Substitutions in a minibinder against an Ignavibacteria tetratricopeptide repeat protein

The target is a tetratricopeptide repeat protein from Ignavibacteria, or possibly one domain of it.

Target sequence: MNEMLGNQYFIARRFSEACNALEAAYLKNPLNFSIKKKLIICYLQTDQFERAFQSFYELISDNIEIIMNTDMLKDDCPCPEIIDQTIPELKSNSEAELIIKLGILWLYCDLEKSIHYFEKVPKTHQYYQSVNKILQIEKSQQTKRN

The starting design, a 70-residue minibinder built on two helices: MSRSDYIEFAIRFRRKVRRKYQPELEAFRGIEDEDEFYEAVEEFKDEVRREFRRELRKWKRRMRRRRRRQ

In silico complex, binder last:
């Protein structure tokens, strides 16, 4: 099991297999944030929302630029495709987890849209306080990028 | 070119790739040999990257022409 095969599964959109290979690789190299960035997406696509959110929160707390500097081509990022699939689901089912999923995915593509979705998370959600900390981090990046 | 303009272009490009290469993406599920799988995905990745660079050049030329008219 290795990172190279996990990356190929990721490119092929076989997220369950990518998750298994990339998790094993990450355990051997837990400071490899390139792997962690891909694992967040794999967790979202394999119904592991808690792991996705926790991994996301940890990664942006360490270095949000790792996600924000995603290159759609070089990183073979599936986020635009997943966003397109998720928006119709949100319109038919207004679940807060779908809002948070969009907030996470948009950070790979567009900071302002990520902020937009995270601001929609209801105050009653268990992650509301963590989302506020995410927003503080994201909004601080807006001033740096002016 | 602004980052917002580039991101919008890149998002539209990724949507096009998904539709154009759907059969190839589905075919990857049938490749059991890991070396064969790796090589097939590498070839797909290289083709997508070539197409992206071509489309980006076309898009940049269109944006230059629009700016000249304004």
């Amino acid at each position: 099991m290795n990172e190279m095969l996990g990356n190929q599964y990721f490119i092929a959109r076989r997220f369950s297999e990518a998750c298994n290979a990339l998790e094993a690789a990450y355990l051997k190299n837990p400071l490899n944030f390139s792997i962690k960035k891909k694992l967040i997406i794999c967790y979202l696509q394999t119904d592991q929302f808690e792991r996705a959110f926790q991994s996301f929160y940890e990664l942006i707390s360490d270095n949000i630029e790792i996600i924000m500097n995603t290159d759609m081509l070089k990183d073979d990022c599936p986020c635009p495709e997943i966003i397109d699939q998720t928006i119709p689901e949100l319109k038919s089912n207004s679940e807060a987890e779908l809002i948070i999923k969009l907030g996470i995915l948009w950070l790979y593509c567009d900071l302002e849209k990520s902020i937009h979705y995270f601001e929609k998370v209801p105050k009653t959600h268990q992650y509301y306080q963590s989302v506020n900390k995410i927003l503080q981090i994201e909004k601080s990046q807006q001033t740096k990028r002016n | 070119m602004s980052r917002s303009d580039y991101i919008e272009f890149a998002i539209r490009f990724r949507r096009k790739v998904r539709r154009k290469y759907q059969p190839e993406l589905e075919a990857f599920r049938g490749i059991e040999d890991e070396d064969e799988f790796y090589e097939a995905v590498e070839e797909f990745k290289d083709e997508v990257r070539r197409e992206f660079r071509r489309e980006l050049r076309k898009w940049k030329r269109r944006m230059r022409r629009r700016r000249r008219r304004q």

The site is mostly helical. It takes in the target's N-terminal stretch from M4 to R14, a region from M72 to D84 that mixes hydrophobic and charged side chains, and the surface around W106 and C109. All structures and binding outcomes here come from computation, and none has been measured. Each trial alters the incumbent, meaning the best design so far, and is compared with it.

1. F37W ranks far lower. In the binder's second helix, F37 lies against the target's L5, Q8, Y9, A12 and R14. With tryptophan, the binder cannot be placed reliably, perhaps because the larger indole does not fit such close surroundings.

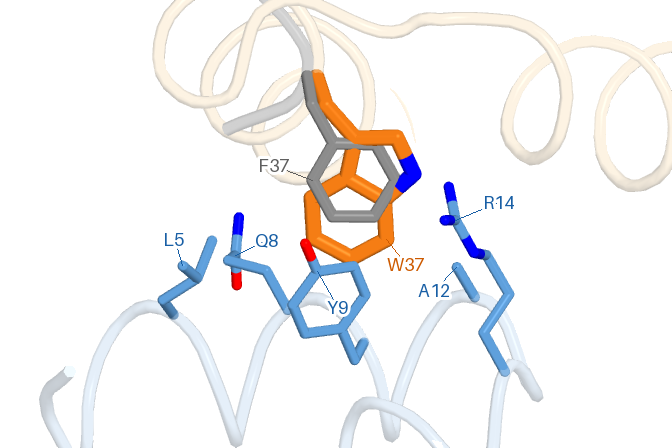
F37W laid onto the earlier pose near target L5, Q8, Y9, A12 and R14, with the old side chain gray, the new one orange and target residues blue. These views use one predicted model apiece and draw its polar contacts as dashes; the discussion ignores those that don't recur across predictions.

2. R49K is predicted to bind more weakly. From the second helix, arginine touches target L73, hydrogen-bonds to the K74 backbone and forms a salt bridge with D76. Lysine keeps only the L73 contact, so positive charge alone seems insufficient without arginine's reach and branched hydrogen-bonding group.

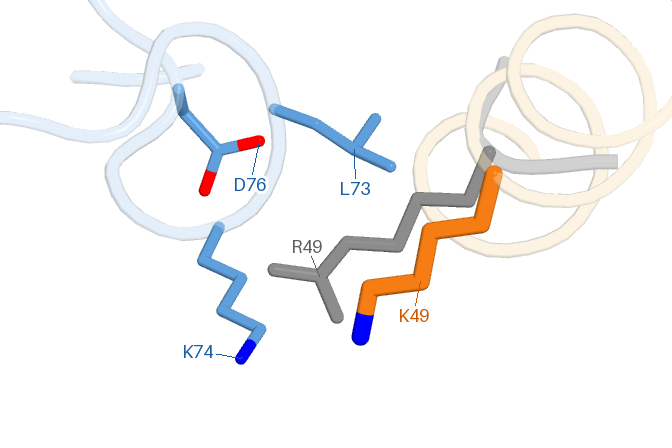
R49K beside target L73, K74 and D76.

3. Y38W is expected to be a much weaker binder. This second-helix tyrosine rests on target M4 and Q8, with a backbone hydrogen bond to Q8. The variant's placement is uncertain, and excess bulk is again a plausible cause.

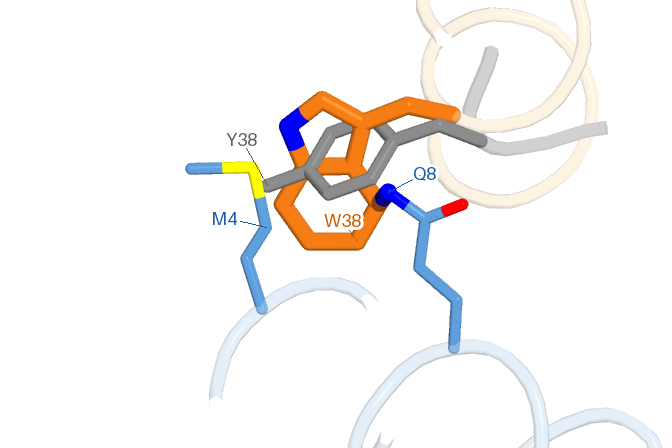
Y38W beside target M4 and Q8.

4. With F44V, the modelled interaction gets weaker. The phenylalanine, midway along the second helix, covers target I11, and the variant has no dependable docking arrangement. Valine may be too short to cover that hydrophobic side chain, and it is also less suited to a helix.

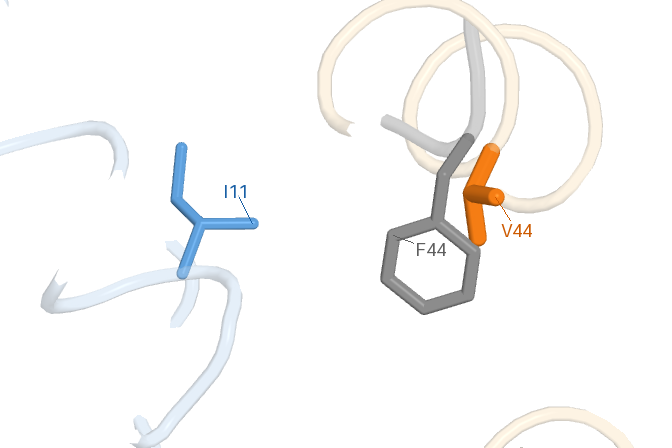
F44V laid onto the earlier pose near target I11.

5. R18K ranks about the same. In the first helix, arginine leans on target E81, whereas lysine only grazes Q85. That particular contact appears dispensable here, at least while the charge is retained. The starting design remains the incumbent.

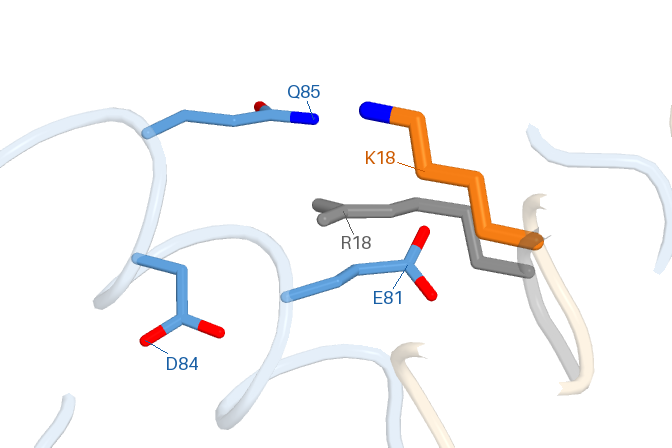
R18K near target E81, D84 and Q85.

6. R14Y is predicted to bind more tightly. The binder's R14, in the first helix, touches target P80 but sits close to the like charge of target R13. Tyrosine makes only light contact with target M72, L73, P80 and E81, so relief of repulsion may matter more than new packing. Binder R49 also gains a hydrogen bond to the target's L73 backbone. R14Y is carried forward.

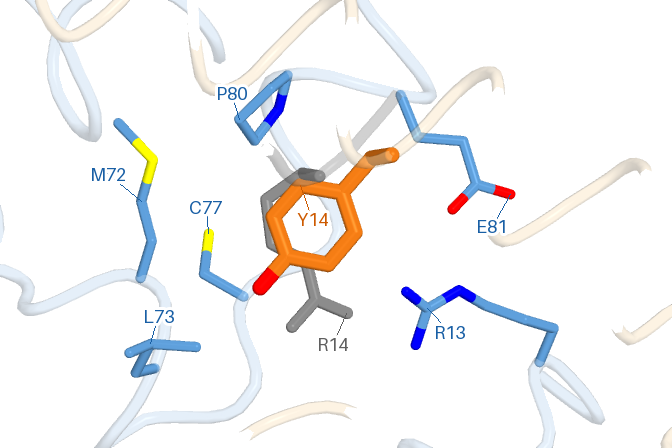
R14Y among target R13, M72, L73, P80 and E81.

7. F9G ranks lower. Neither residue at this first-helix position makes a lasting contact with the target, so the interface does not explain the result. Glycine may destabilize the binder's own helix.

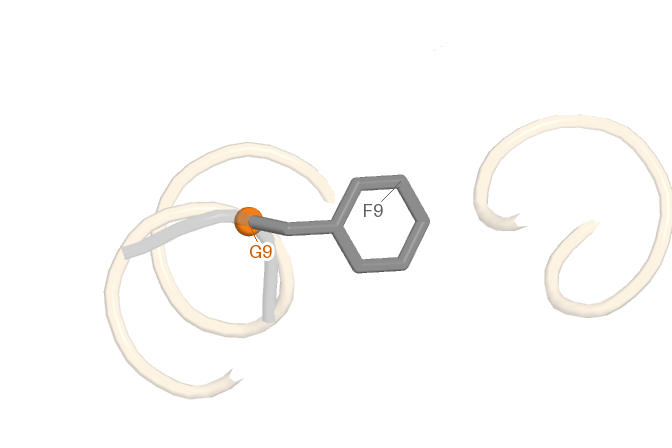
F9G, with no target residue close enough to draw.

8. With K45R, the modelled interaction gets stronger. Both side chains reach from the second helix to target I11 and D76, so the contacts offer no clear explanation, although arginine's broad charged group could suit the nearby aspartate. K45R joins the incumbent.

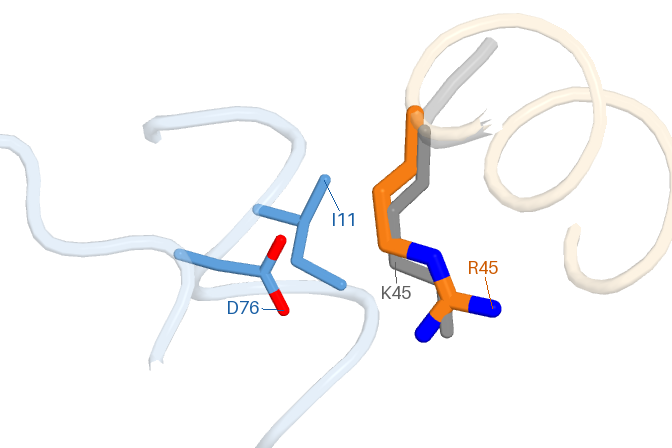
K45R beside target I11 and D76.

9. R18Y/F37Y/R53Y is expected to be a far weaker binder. In the incumbent, R18 meets target Q85, F37 sits against target Q8, Y9 and A12, and R53 brushes target L73. The variant cannot be positioned with confidence. Position 37 is a suspect, given F37W, but none of the three substitutions is isolated.

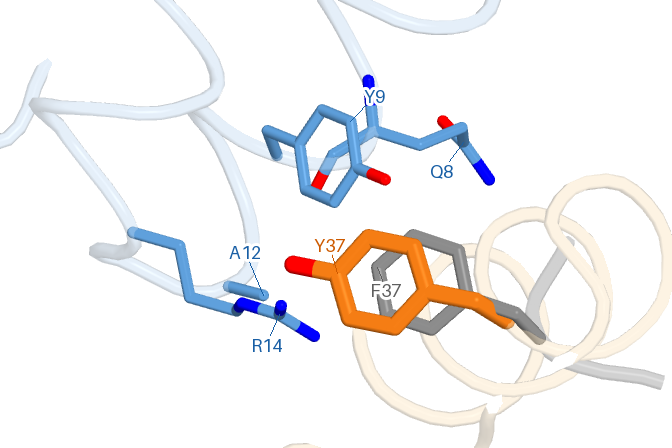
F37Y laid onto the earlier pose near target Q8, Y9, A12 and R14.

10. I11W is predicted to bind more weakly. The binder's I11, in the first helix, contacts target P80 and D84, and tryptophan extends this to I83 and W106. Its neighbors rearrange, however: binder R3 and Y6 gain hydrogen bonds, while binder I7 loses target W106 and binder R18 loses target Q85. The rigid ring may disturb more than it contributes.

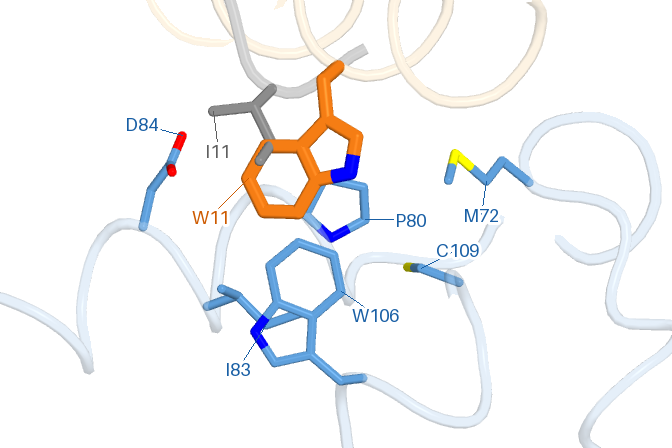
I11W near target P80, I83, D84 and W106.

11. Y6N/F37Y/F52Y ranks far lower. The original aromatics meet the target at M72 (binder Y6), at Q8, Y9 and A12 (binder F37), and at L73 (binder F52). Each becomes more polar, and no trustworthy arrangement emerges. F37Y is shared with trial 9, which deepens the suspicion without settling it.

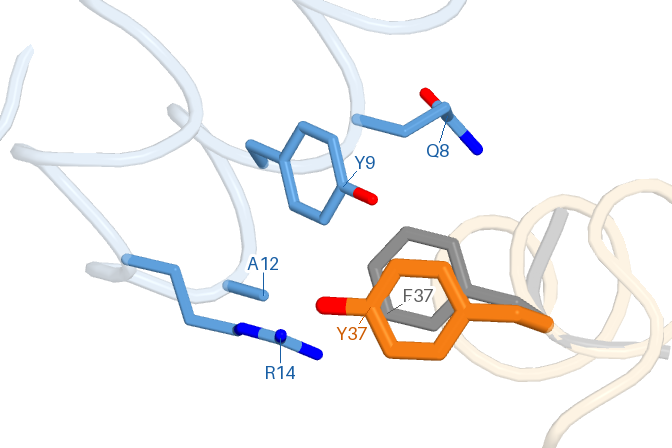
F37Y, one of this trial's substitutions, laid onto the earlier pose near target Q8, Y9, A12 and R14.

12. With L25Q, the modelled interaction gets weaker. Late in the first helix, leucine covers target A12, whereas glutamine only skims target R13. Binder F44 also loses its contact with target I11. A polar amide probably makes a poor partner for this small hydrophobic patch.

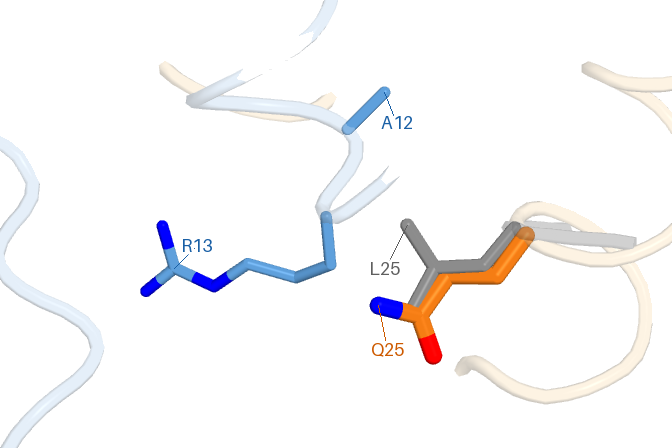
L25Q beside target A12 and R13.

13. S4E/A10L/I11M is expected to be a stronger binder. All three lie in the first helix. Position 4 gives up a faint contact with target D110, and position 10 keeps target M72 and P80. M11 adds target I83 and W106 to P80 and D84, while binder R3 gains a salt bridge with target D110. Flexible methionine may fit where tryptophan, reaching the same residues, fitted less well, but the credit cannot be divided. All three are kept.

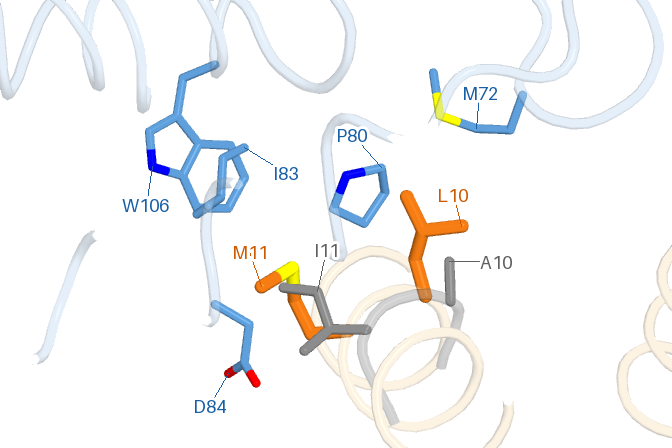
I11M and A10L near target M72, P80, I83, D84 and W106.

14. F44Y leaves predicted binding essentially unchanged. Tyrosine covers target I11 just as phenylalanine does. Taken with F44V, this suggests that the ring matters and the hydroxyl is merely tolerated. The incumbent keeps F44.

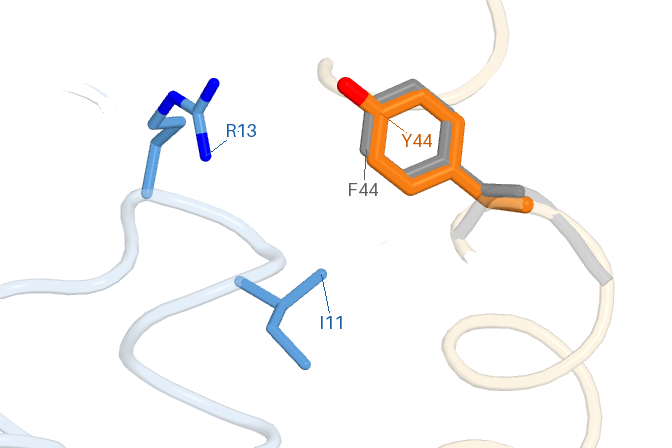
F44Y beside target I11 and R13.

15. R29L is predicted to bind more tightly. At the end of the first helix, arginine only glances off target R14, a like charge, whereas leucine settles against target Q8, Y9 and A12. The binder shifts as well: its M11 trades target D84 for C109, and its Y14 sits more firmly on target M72 and L73. The gain may reflect both new hydrophobic contact and this repositioning. R29L is carried forward.

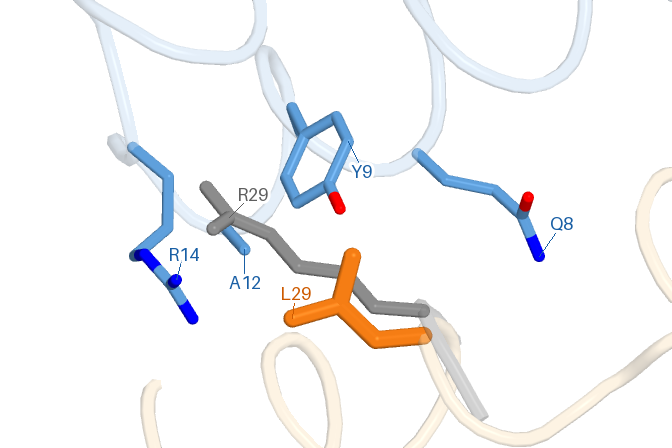
R29L near target Q8, Y9, A12 and R14, with the old binder laid onto the new pose.

16. E24Q ranks about level with the incumbent. Neither side chain at this first-helix position engages the target consistently, so removing the charge seems to matter little. E24 stays.

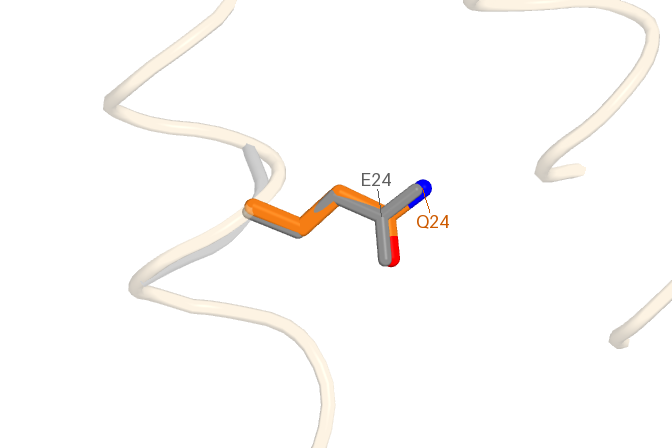
E24Q, with no target residue close enough to draw.

The best design overall comes from trial 15 and carries S4E/A10L/I11M/R14Y/R29L/K45R. It ranks far higher than the start, and its interface is predicted with confidence.

Final sequence: MSREDYIEFLMRFYRKVRRKYQPELEAFLGIEDEDEFYEAVEEFRDEVRREFRRELRKWKRRMRRRRRRQ

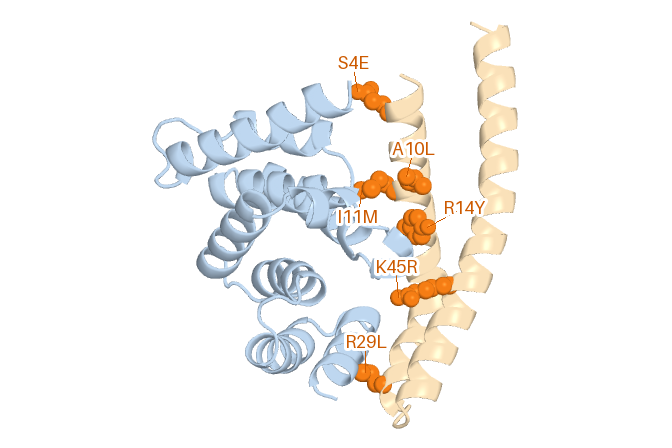
The final complex, with the target pale blue, the binder pale orange and the side chains that differ from the start as orange spheres.

On the target's N-terminal helix, the predictions favor closely fitted hydrophobic side chains. In the final model, binder L29 covers target Q8, Y9 and A12, binder L25 and V41 meet target I11, and binder F37 lies against target M4, N7 and Q8. Further along, binder Y14 covers target M72, L73 and P80, and an aromatic at 44 now meets L73 too. Binder M11 sits among target P80, I83, W106 and C109, although its benefit is only seen in combination.

Near the target's acidic residues, the predictions favor arginine. Binder R3 pairs with D110, R18 with E81, and R45 with D76, while R45 also hydrogen-bonds to the target's L73 and K74 backbone. Arginine outranks lysine at 45 and 49, though not at 18.

The predictions disfavor tryptophan at binder positions 11, 37 and 38, valine at 44, glutamine at 25, glycine at 9, and combinations containing F37Y. At binder positions 14 and 29, which start out near the target's own arginines, they favor uncharged side chains with hydrophobic surface over positive charge.